Nanobody mutations against Hepatospora eriocheir RPR2

The target is RPR2 from Hepatospora eriocheir: MKKNNISVLEQINYLYKLAIKFPENKSFIKKIVNLTNHNQIKLGKLKRTICFKCNKVLILNKNLLMNYIKKESGFGLSRKCTECQSEKFYVFRNKK

The starting nanobody, numbered sequentially like the target, is: QVQLQESGGGLVQAGGSLRLSCAASGRTPSTYDMGWFRQAPGKEREFVAAIDSLYGLANYADSVKGRFTISRDNAKNTVYLQMNSLKPEDTAVYYCAAYREDDDGYGDIYWGQGTQVTVSS

A model of the two together, with the target as the first chain:
Amino acid sequence: MKKNNISVLEQINYLYKLAIKFPENKSFIKKIVNLTNHNQIKLGKLKRTICFKCNKVLILNKNLLMNYIKKESGFGLSRKCTECQSEKFYVFRNKK
Amino acid sequence: QVQLQESGGGLVQAGGSLRLSCAASGRTPSTYDMGWFRQAPGKEREFVAAIDSLYGLANYADSVKGRFTISRDNAKNTVYLQMNSLKPEDTAVYYCAAYREDDDGYGDIYWGQGTQVTVSS
């Protein structure tokens, strides 16, 4: 059974534009999360712009801090939401 | 996959300047964050500077802020590191890196071969 992923992607893009325009309204990001989970869609680069704990758009140097640091697991990228203090750490994997 | 070619290293007196270049080729180089790391003899590799692919903003290690400037030319798939007011402690092999995170909580990183920077007193 195939879903109409083009229409869902258009809805996600529209909701994302609304989330940028109205950043205090959490409902747009919540709807995006529900749509992606229901339709098994990957957000790609947009995933880096969303705090999934706060349901807010992340804006670098406003509510998002990025640091390149070494932790016990290795070097990586720390992305921290300053509104809820959640941190996502991306450990570097060497590619051939 | 992404291949990286550094250039611009060399010997310079303290207080001098160098400009490093790193040309990227391969699959969609513009989708990668690009940056520079360095490694002095007997020390661990450390972060120097990076410019992200999404925001186009630079981040710097505290030890180089105000002296180094990273820039990126997406049309040429090249990143530059302008190093001013060089100090002997900046002596290291400088590695270009291309980085992209995935959904699994890991980031894929590609390294160049490195270029030697030596700052004499």

All structures and binding outcomes here come from computation, and none has been measured.

The first mutant, D33K, changes the binder's CDR1 residue Asp33, which forms a salt bridge with target Arg48. It is predicted to leave the nanobody far less able to bind, so the starting sequence remains the working design. No reliable complex emerges, but a lysine facing an arginine would plausibly turn attraction into repulsion.

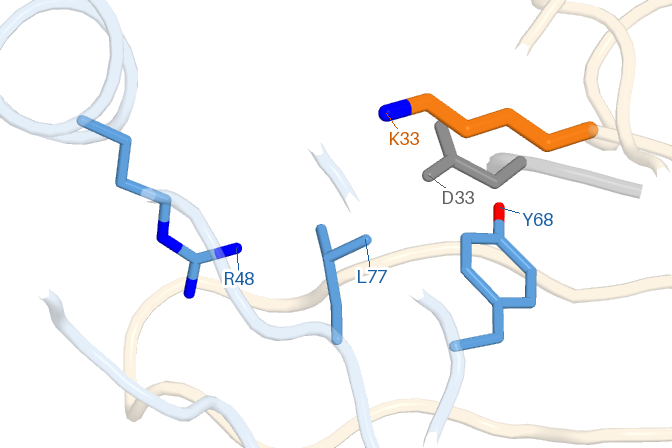
D33K, with the old side chain in gray, the new one in orange, and target Arg48, Tyr68 and Leu77 in blue. These views use one predicted model apiece and draw its polar contacts as dashes; only those that persist from model to model count as bonds in the text.

Y110L replaces a CDR3 tyrosine that lies against target Lys95. The result is a loss of predicted affinity, and Tyr110 stays. The leucine cannot be placed with confidence. A flat ring may support the long lysine side chain better than a branched aliphatic group does.

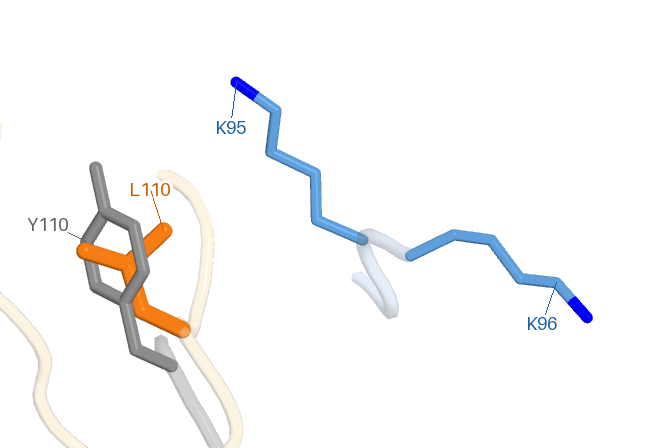
Y110L beside target Lys95 and Lys96.

Y110A cuts the same tyrosine back to a methyl group, removing the ring that meets target Lys95. In modelled binding, the working design has the advantage and is retained. This pose is also uncertain, though the result again suggests that the ring offers useful surface.

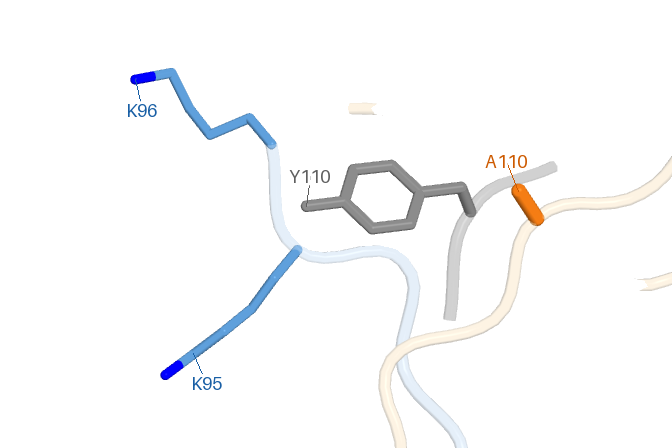
Y110A beside target Lys95 and Lys96.

D108R reverses the charge of CDR3 Asp108, which pairs with target Arg93 and rests against Lys95. Following this mutation, the computed complex shows impaired binding, and Asp108 is kept. The new contacts are unresolved, but an arginine is probably unwelcome between these basic target residues.

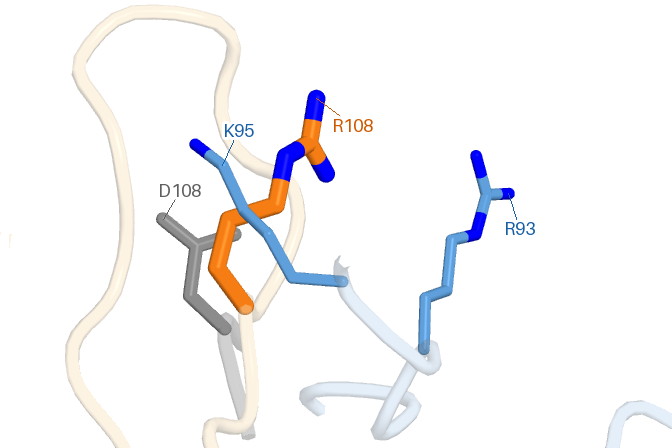
D108R with target Arg93 and Lys95.

A50L enlarges a CDR2 alanine that touches target Tyr68. The predicted effect on binding is favorable, and this mutant becomes the working design. Leu50 only grazes Tyr68, however, and binder Asp103 loses its salt bridge to target Lys47. These contact changes do not explain the gain.

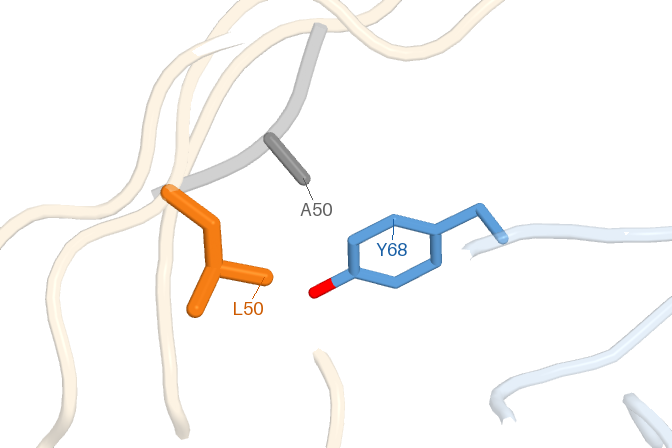
A50L next to target Tyr68.

D33Y/Y55L/D108W alters each of the binder's CDRs. In the working design, Asp33 pairs with target Arg48, CDR2 Tyr55 hydrogen-bonds to target Tyr16 and touches Thr49, and Asp108 meets target Arg93 and Lys95. The mutant is expected to be much less able to bind and is dropped. It has no dependable pose. Trading salt bridges for bulky aromatics is a likely cost, although no single mutation can be blamed.

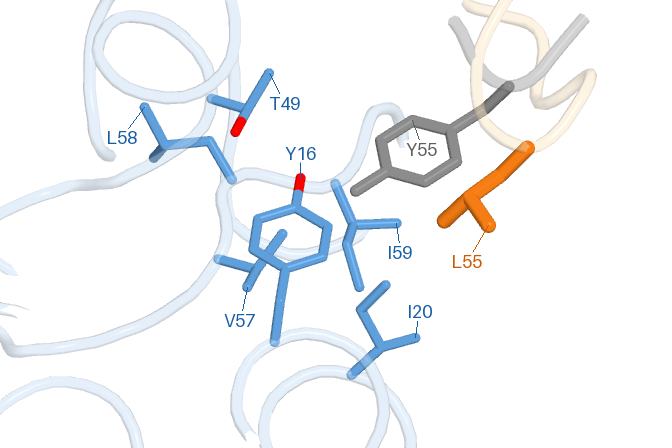
The Y55L site of D33Y/Y55L/D108W, with target residues including Tyr16, Ile20 and Thr49.

Y55L alone removes the binder tyrosine that contacts target Tyr16 and Thr49. Predicted affinity falls, and the working design is unchanged. Leu55 makes only marginal contact with target Ile20, while binder Thr31 leaves target Lys45 and binder Asp33 loses its bridge to target Arg48. In this setting, the shorter side chain seems to seat both CDR2 and neighboring CDR1 less well.

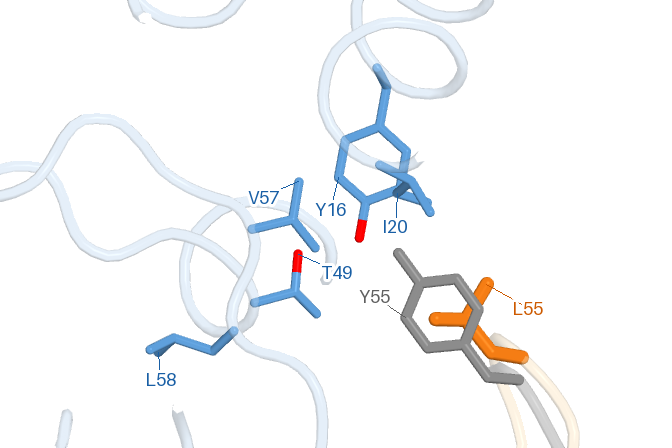
Y55L among target Tyr16, Ile20, Thr49, Val57 and Leu58.

L57F/G105P/D108A changes CDR2 Leu57, which sits against target Leu60, and CDR3 Gly105, which skims the target strand from Phe89 to Val91. It also removes the binder's Asp108 charge opposite target Arg93. The binding prediction strongly favors the working design, which stays. No trustworthy pose is available. Proline could distort CDR3 and alanine cannot form the salt bridge, but their effects are not separated from that of the phenylalanine.

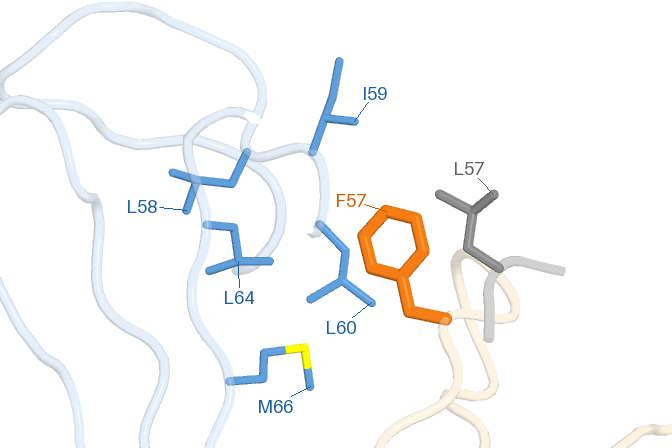
The L57F site of L57F/G105P/D108A, with target residues including Ile59, Leu60 and Met66.

D33W puts a large aromatic in place of the binder aspartate paired with target Arg48. The modelled complex shows weaker binding, and Asp33 remains. Trp33 reaches target Leu60 and Met66, but binder Tyr55 and Leu57 lose their contacts with target Thr49 and Leu60, respectively. The new hydrophobic contact apparently does not repay the missing charge pair and the disturbance to CDR2.

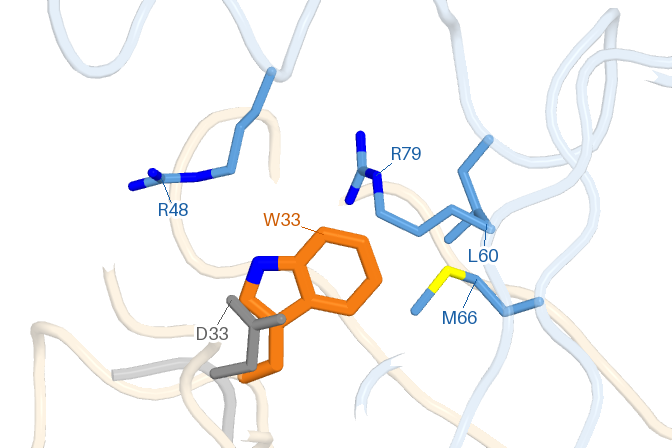
D33W with target Arg48, Leu60, Met66 and Arg79.

Y99F/E101D/G107D falls entirely within CDR3. Tyr99 lies against target Leu77 and Phe92, Glu101 bridges to target Arg48 and Arg79 and touches Tyr90, and Gly107 makes backbone hydrogen bonds with target Val91 and Arg93. The computed effect on binding is severely detrimental, and nothing is carried forward. With the pose uncertain, possible causes include the shorter reach of Asp101 and crowding of the paired backbones by Asp107.

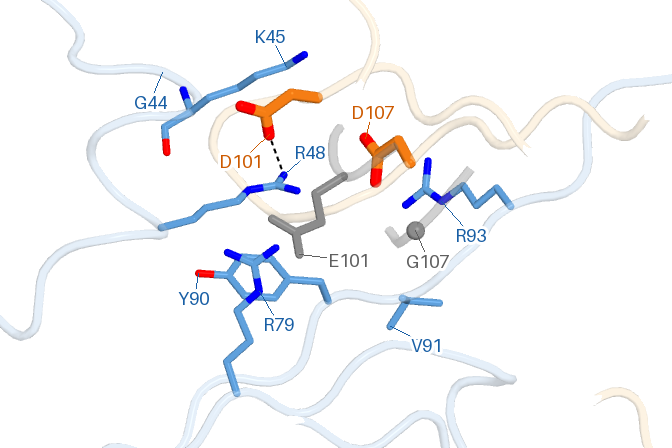
E101D and G107D, with target residues including Arg48, Arg79, Val91 and Arg93.

E101P replaces the binder glutamate that links target Arg48 and Arg79. It brings a large loss of predicted affinity and is set aside. Pro101 still touches target Arg48 and Tyr90 but forms no salt bridge. Binder Leu54 gains contact with target Arg48 and binder Gly105 gains a backbone hydrogen bond to target Val91, while framework Phe37 leaves target Tyr68. The lost charge may be costly here because these other changes do not make up for it.

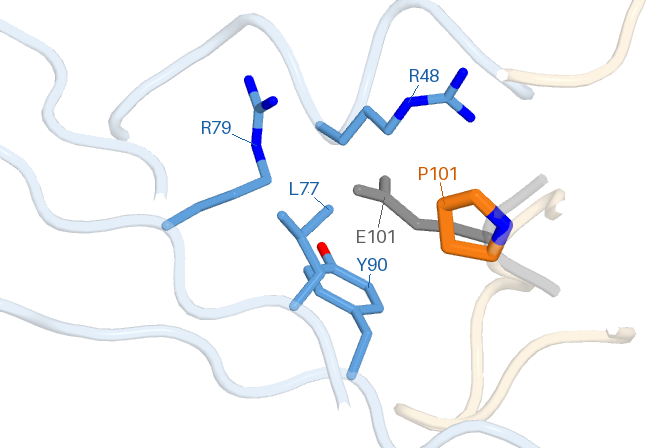
E101P with target Arg48, Leu77, Arg79 and Tyr90.

T31D adds a negative charge in CDR1, where Thr31 touches target Lys45. In predicted binding it ties with the working design, which keeps Thr31. Asp31 preserves the contact and adds a salt bridge to Lys45, but binder Leu57 loses target Leu60. The changes may offset each other, or the bridge may be worth little once the charged groups shed water.

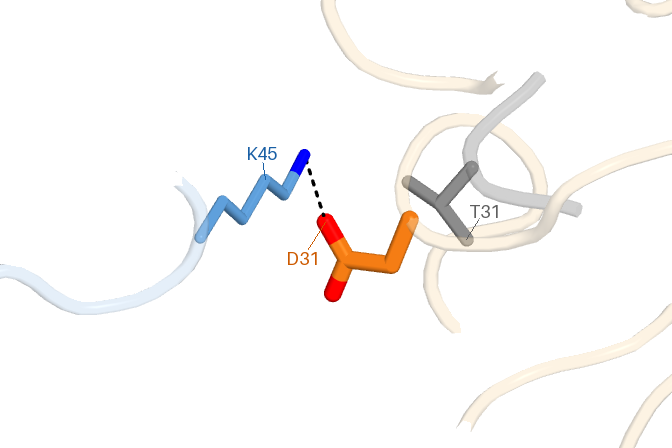
T31D beside target Lys45.

I109L moves a side-chain branch in CDR3. Ile109 fits against target Phe92 and Asn94, and its backbone hydrogen-bonds to those of target Arg93 and Lys95. After this mutation, the predicted complex shows greatly impaired binding, so Ile109 stays. No reliable arrangement is found. Isoleucine's beta branch favors an extended backbone, which may be why even its isomer is a poor substitute along this target strand.

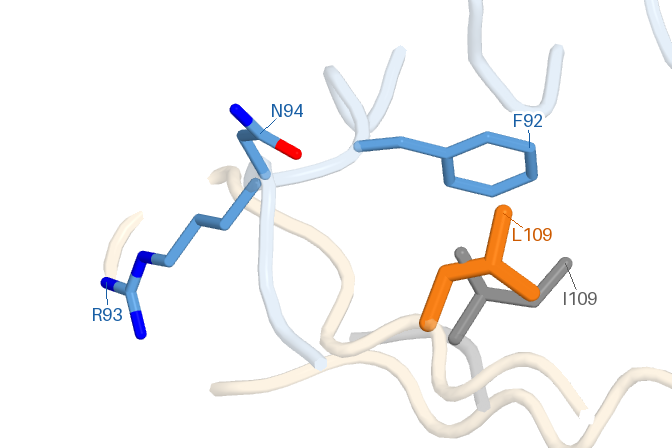
I109L with target Phe92, Arg93 and Asn94.

Y110Q swaps the binder tyrosine, which now lies along target Lys95 and Lys96, for a flexible amide. The modelled effect on binding is strongly unfavorable, and the mutant is discarded. Gln110 only brushes target Asn94 and Lys95. Binder Gln1 and Asp102 pick up target Lys96 and Lys95, respectively, but binder Thr31, Leu57 and Ile109 each lose contact surface. Together with the leucine and alanine results, this suggests that the lysines are best served by an aromatic face.

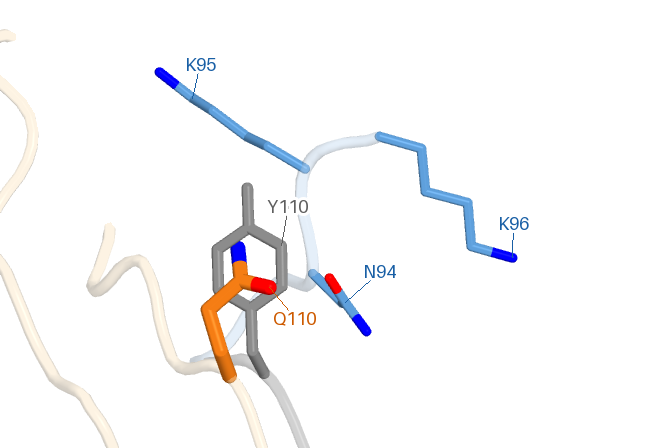
Y110Q with target Asn94, Lys95 and Lys96.

L57Y/A58L/G107A combines changes in CDR2 and CDR3. Leu57 touches target Leu60, the Ala58 backbone hydrogen-bonds to target Asn61, and Gly107 pairs with the backbone of target Val91 and Arg93. The mutant is predicted to be better able to bind and becomes the working design, with Leu50 retained.

Tyr57 covers target Ile59 as well as Leu60, whereas Leu58 has only faint contact with target Leu60 and Asn61. Ala107 keeps the backbone pairing and adds contact with target Phe92. Elsewhere, binder Ser53 and Tyr99 gain hydrogen bonds to target Lys45 and Tyr68, while binder Thr31, Phe37 and Tyr55 stop resting on target Lys45, Phe92 and Thr49, respectively. Fuller hydrophobic coverage is a plausible reason, but the credit cannot be assigned to one mutation.

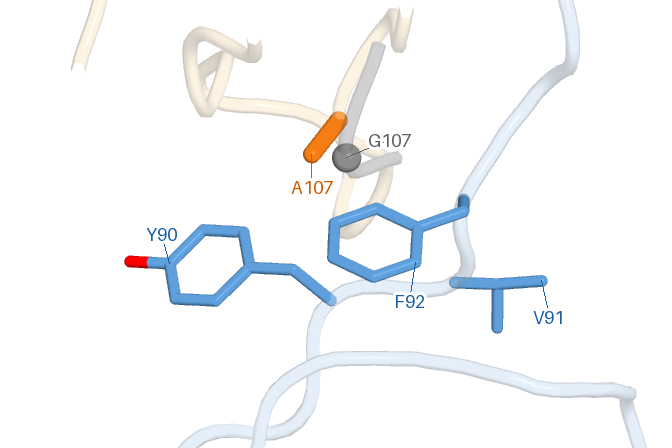
The G107A site of L57Y/A58L/G107A, with target Tyr90, Val91 and Phe92.

Y55L is now made in this working design, where binder Tyr55 both hydrogen-bonds to and leans on target Tyr16. Predicted affinity rises, and the mutation is carried forward. Leu55 gives up the hydrogen bond but stays against Tyr16. The contrast with the earlier Y55L mutant probably reflects the changed surroundings: there is no longer a contact with target Thr49 to lose, and the leucine now finds an aromatic surface.

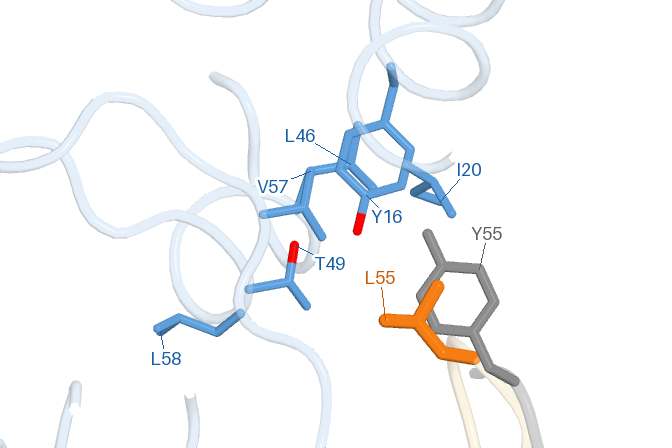
Y55L with target residues including Tyr16, Ile20, Leu46 and Thr49.

L50A/L54I/E101P changes binder Leu50, in light contact with target Tyr68, and CDR2 Leu54, which lies against target Lys45 and Leu46. It also replaces binder Glu101, which now bridges to target Arg79 and contacts Arg48, Leu77 and Tyr90. Computed binding is about a tie, and the working design stays as it is.

Ala50 scarcely reaches target Tyr68, Ile54 meets target Lys45 and Thr49, and Pro101 retains target Arg48 and Tyr90, including a backbone hydrogen bond to Arg48. Binder Asn59 gains a hydrogen bond to the backbone of target Met66, and binder Asp104 a salt bridge to target Arg93. Binder Thr31 and Ser53 lose their hydrogen bonds to target Lys45, and binder Tyr99 leaves target Leu77. Proline may be tolerated here because Glu101 had already lost its Arg48 salt bridge, or because the accompanying mutations compensate.

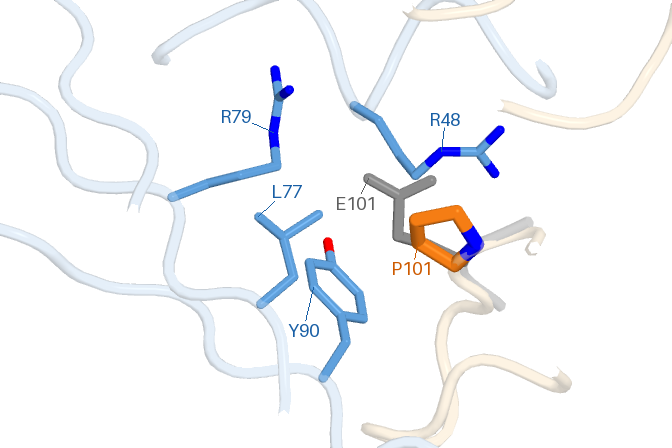
The E101P site of L50A/L54I/E101P, with target Arg48, Leu77, Arg79 and Tyr90.

The best design overall carries A50L/Y55L/L57Y/A58L/G107A. It is predicted to bind far better than the starting nanobody, with moderate confidence in the modelled interface. Its sequence is: QVQLQESGGGLVQAGGSLRLSCAASGRTPSTYDMGWFRQAPGKEREFVALIDSLLGYLNYADSVKGRFTISRDNAKNTVYLQMNSLKPEDTAVYYCAAYREDDDGYADIYWGQGTQVTVSS

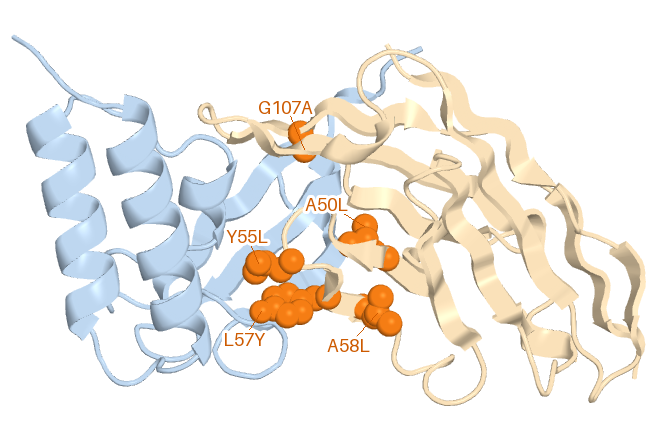
The final complex, with the target in pale blue, the binder in pale orange and the side chains that differ from the start as orange spheres.

The predictions favor a binder whose CDR3 runs along target Val91 to Lys95, held by backbone hydrogen bonds from positions 105, 107 and 109. That stretch appears to need a small residue at 107, isoleucine at 109 against target Phe92, and tyrosine at 110 against target Lys95 and Lys96. The surrounding target surface is basic and suits acidic partners: binder Asp102 and Asp108 for Arg93, Glu101 for Arg79, and Asp103 for Arg48. Binder Asp33 also outperforms the replacements tried, although its salt bridge is absent from the final model.

Elsewhere, the predictions favor hydrophobic and aromatic side chains. Binder Phe37, Phe47 and Tyr99 gather around target Tyr68, binder Tyr57 covers target Ile59 and Leu60, and binder Leu55 helps when it can reach target Tyr16. They argue against positive charge at binder positions 33 and 108, leucine at 109, and removal of the ring at 110. An added salt bridge need not improve predicted binding, and results at binder positions 55 and 101 should not be assumed to transfer once other residues change.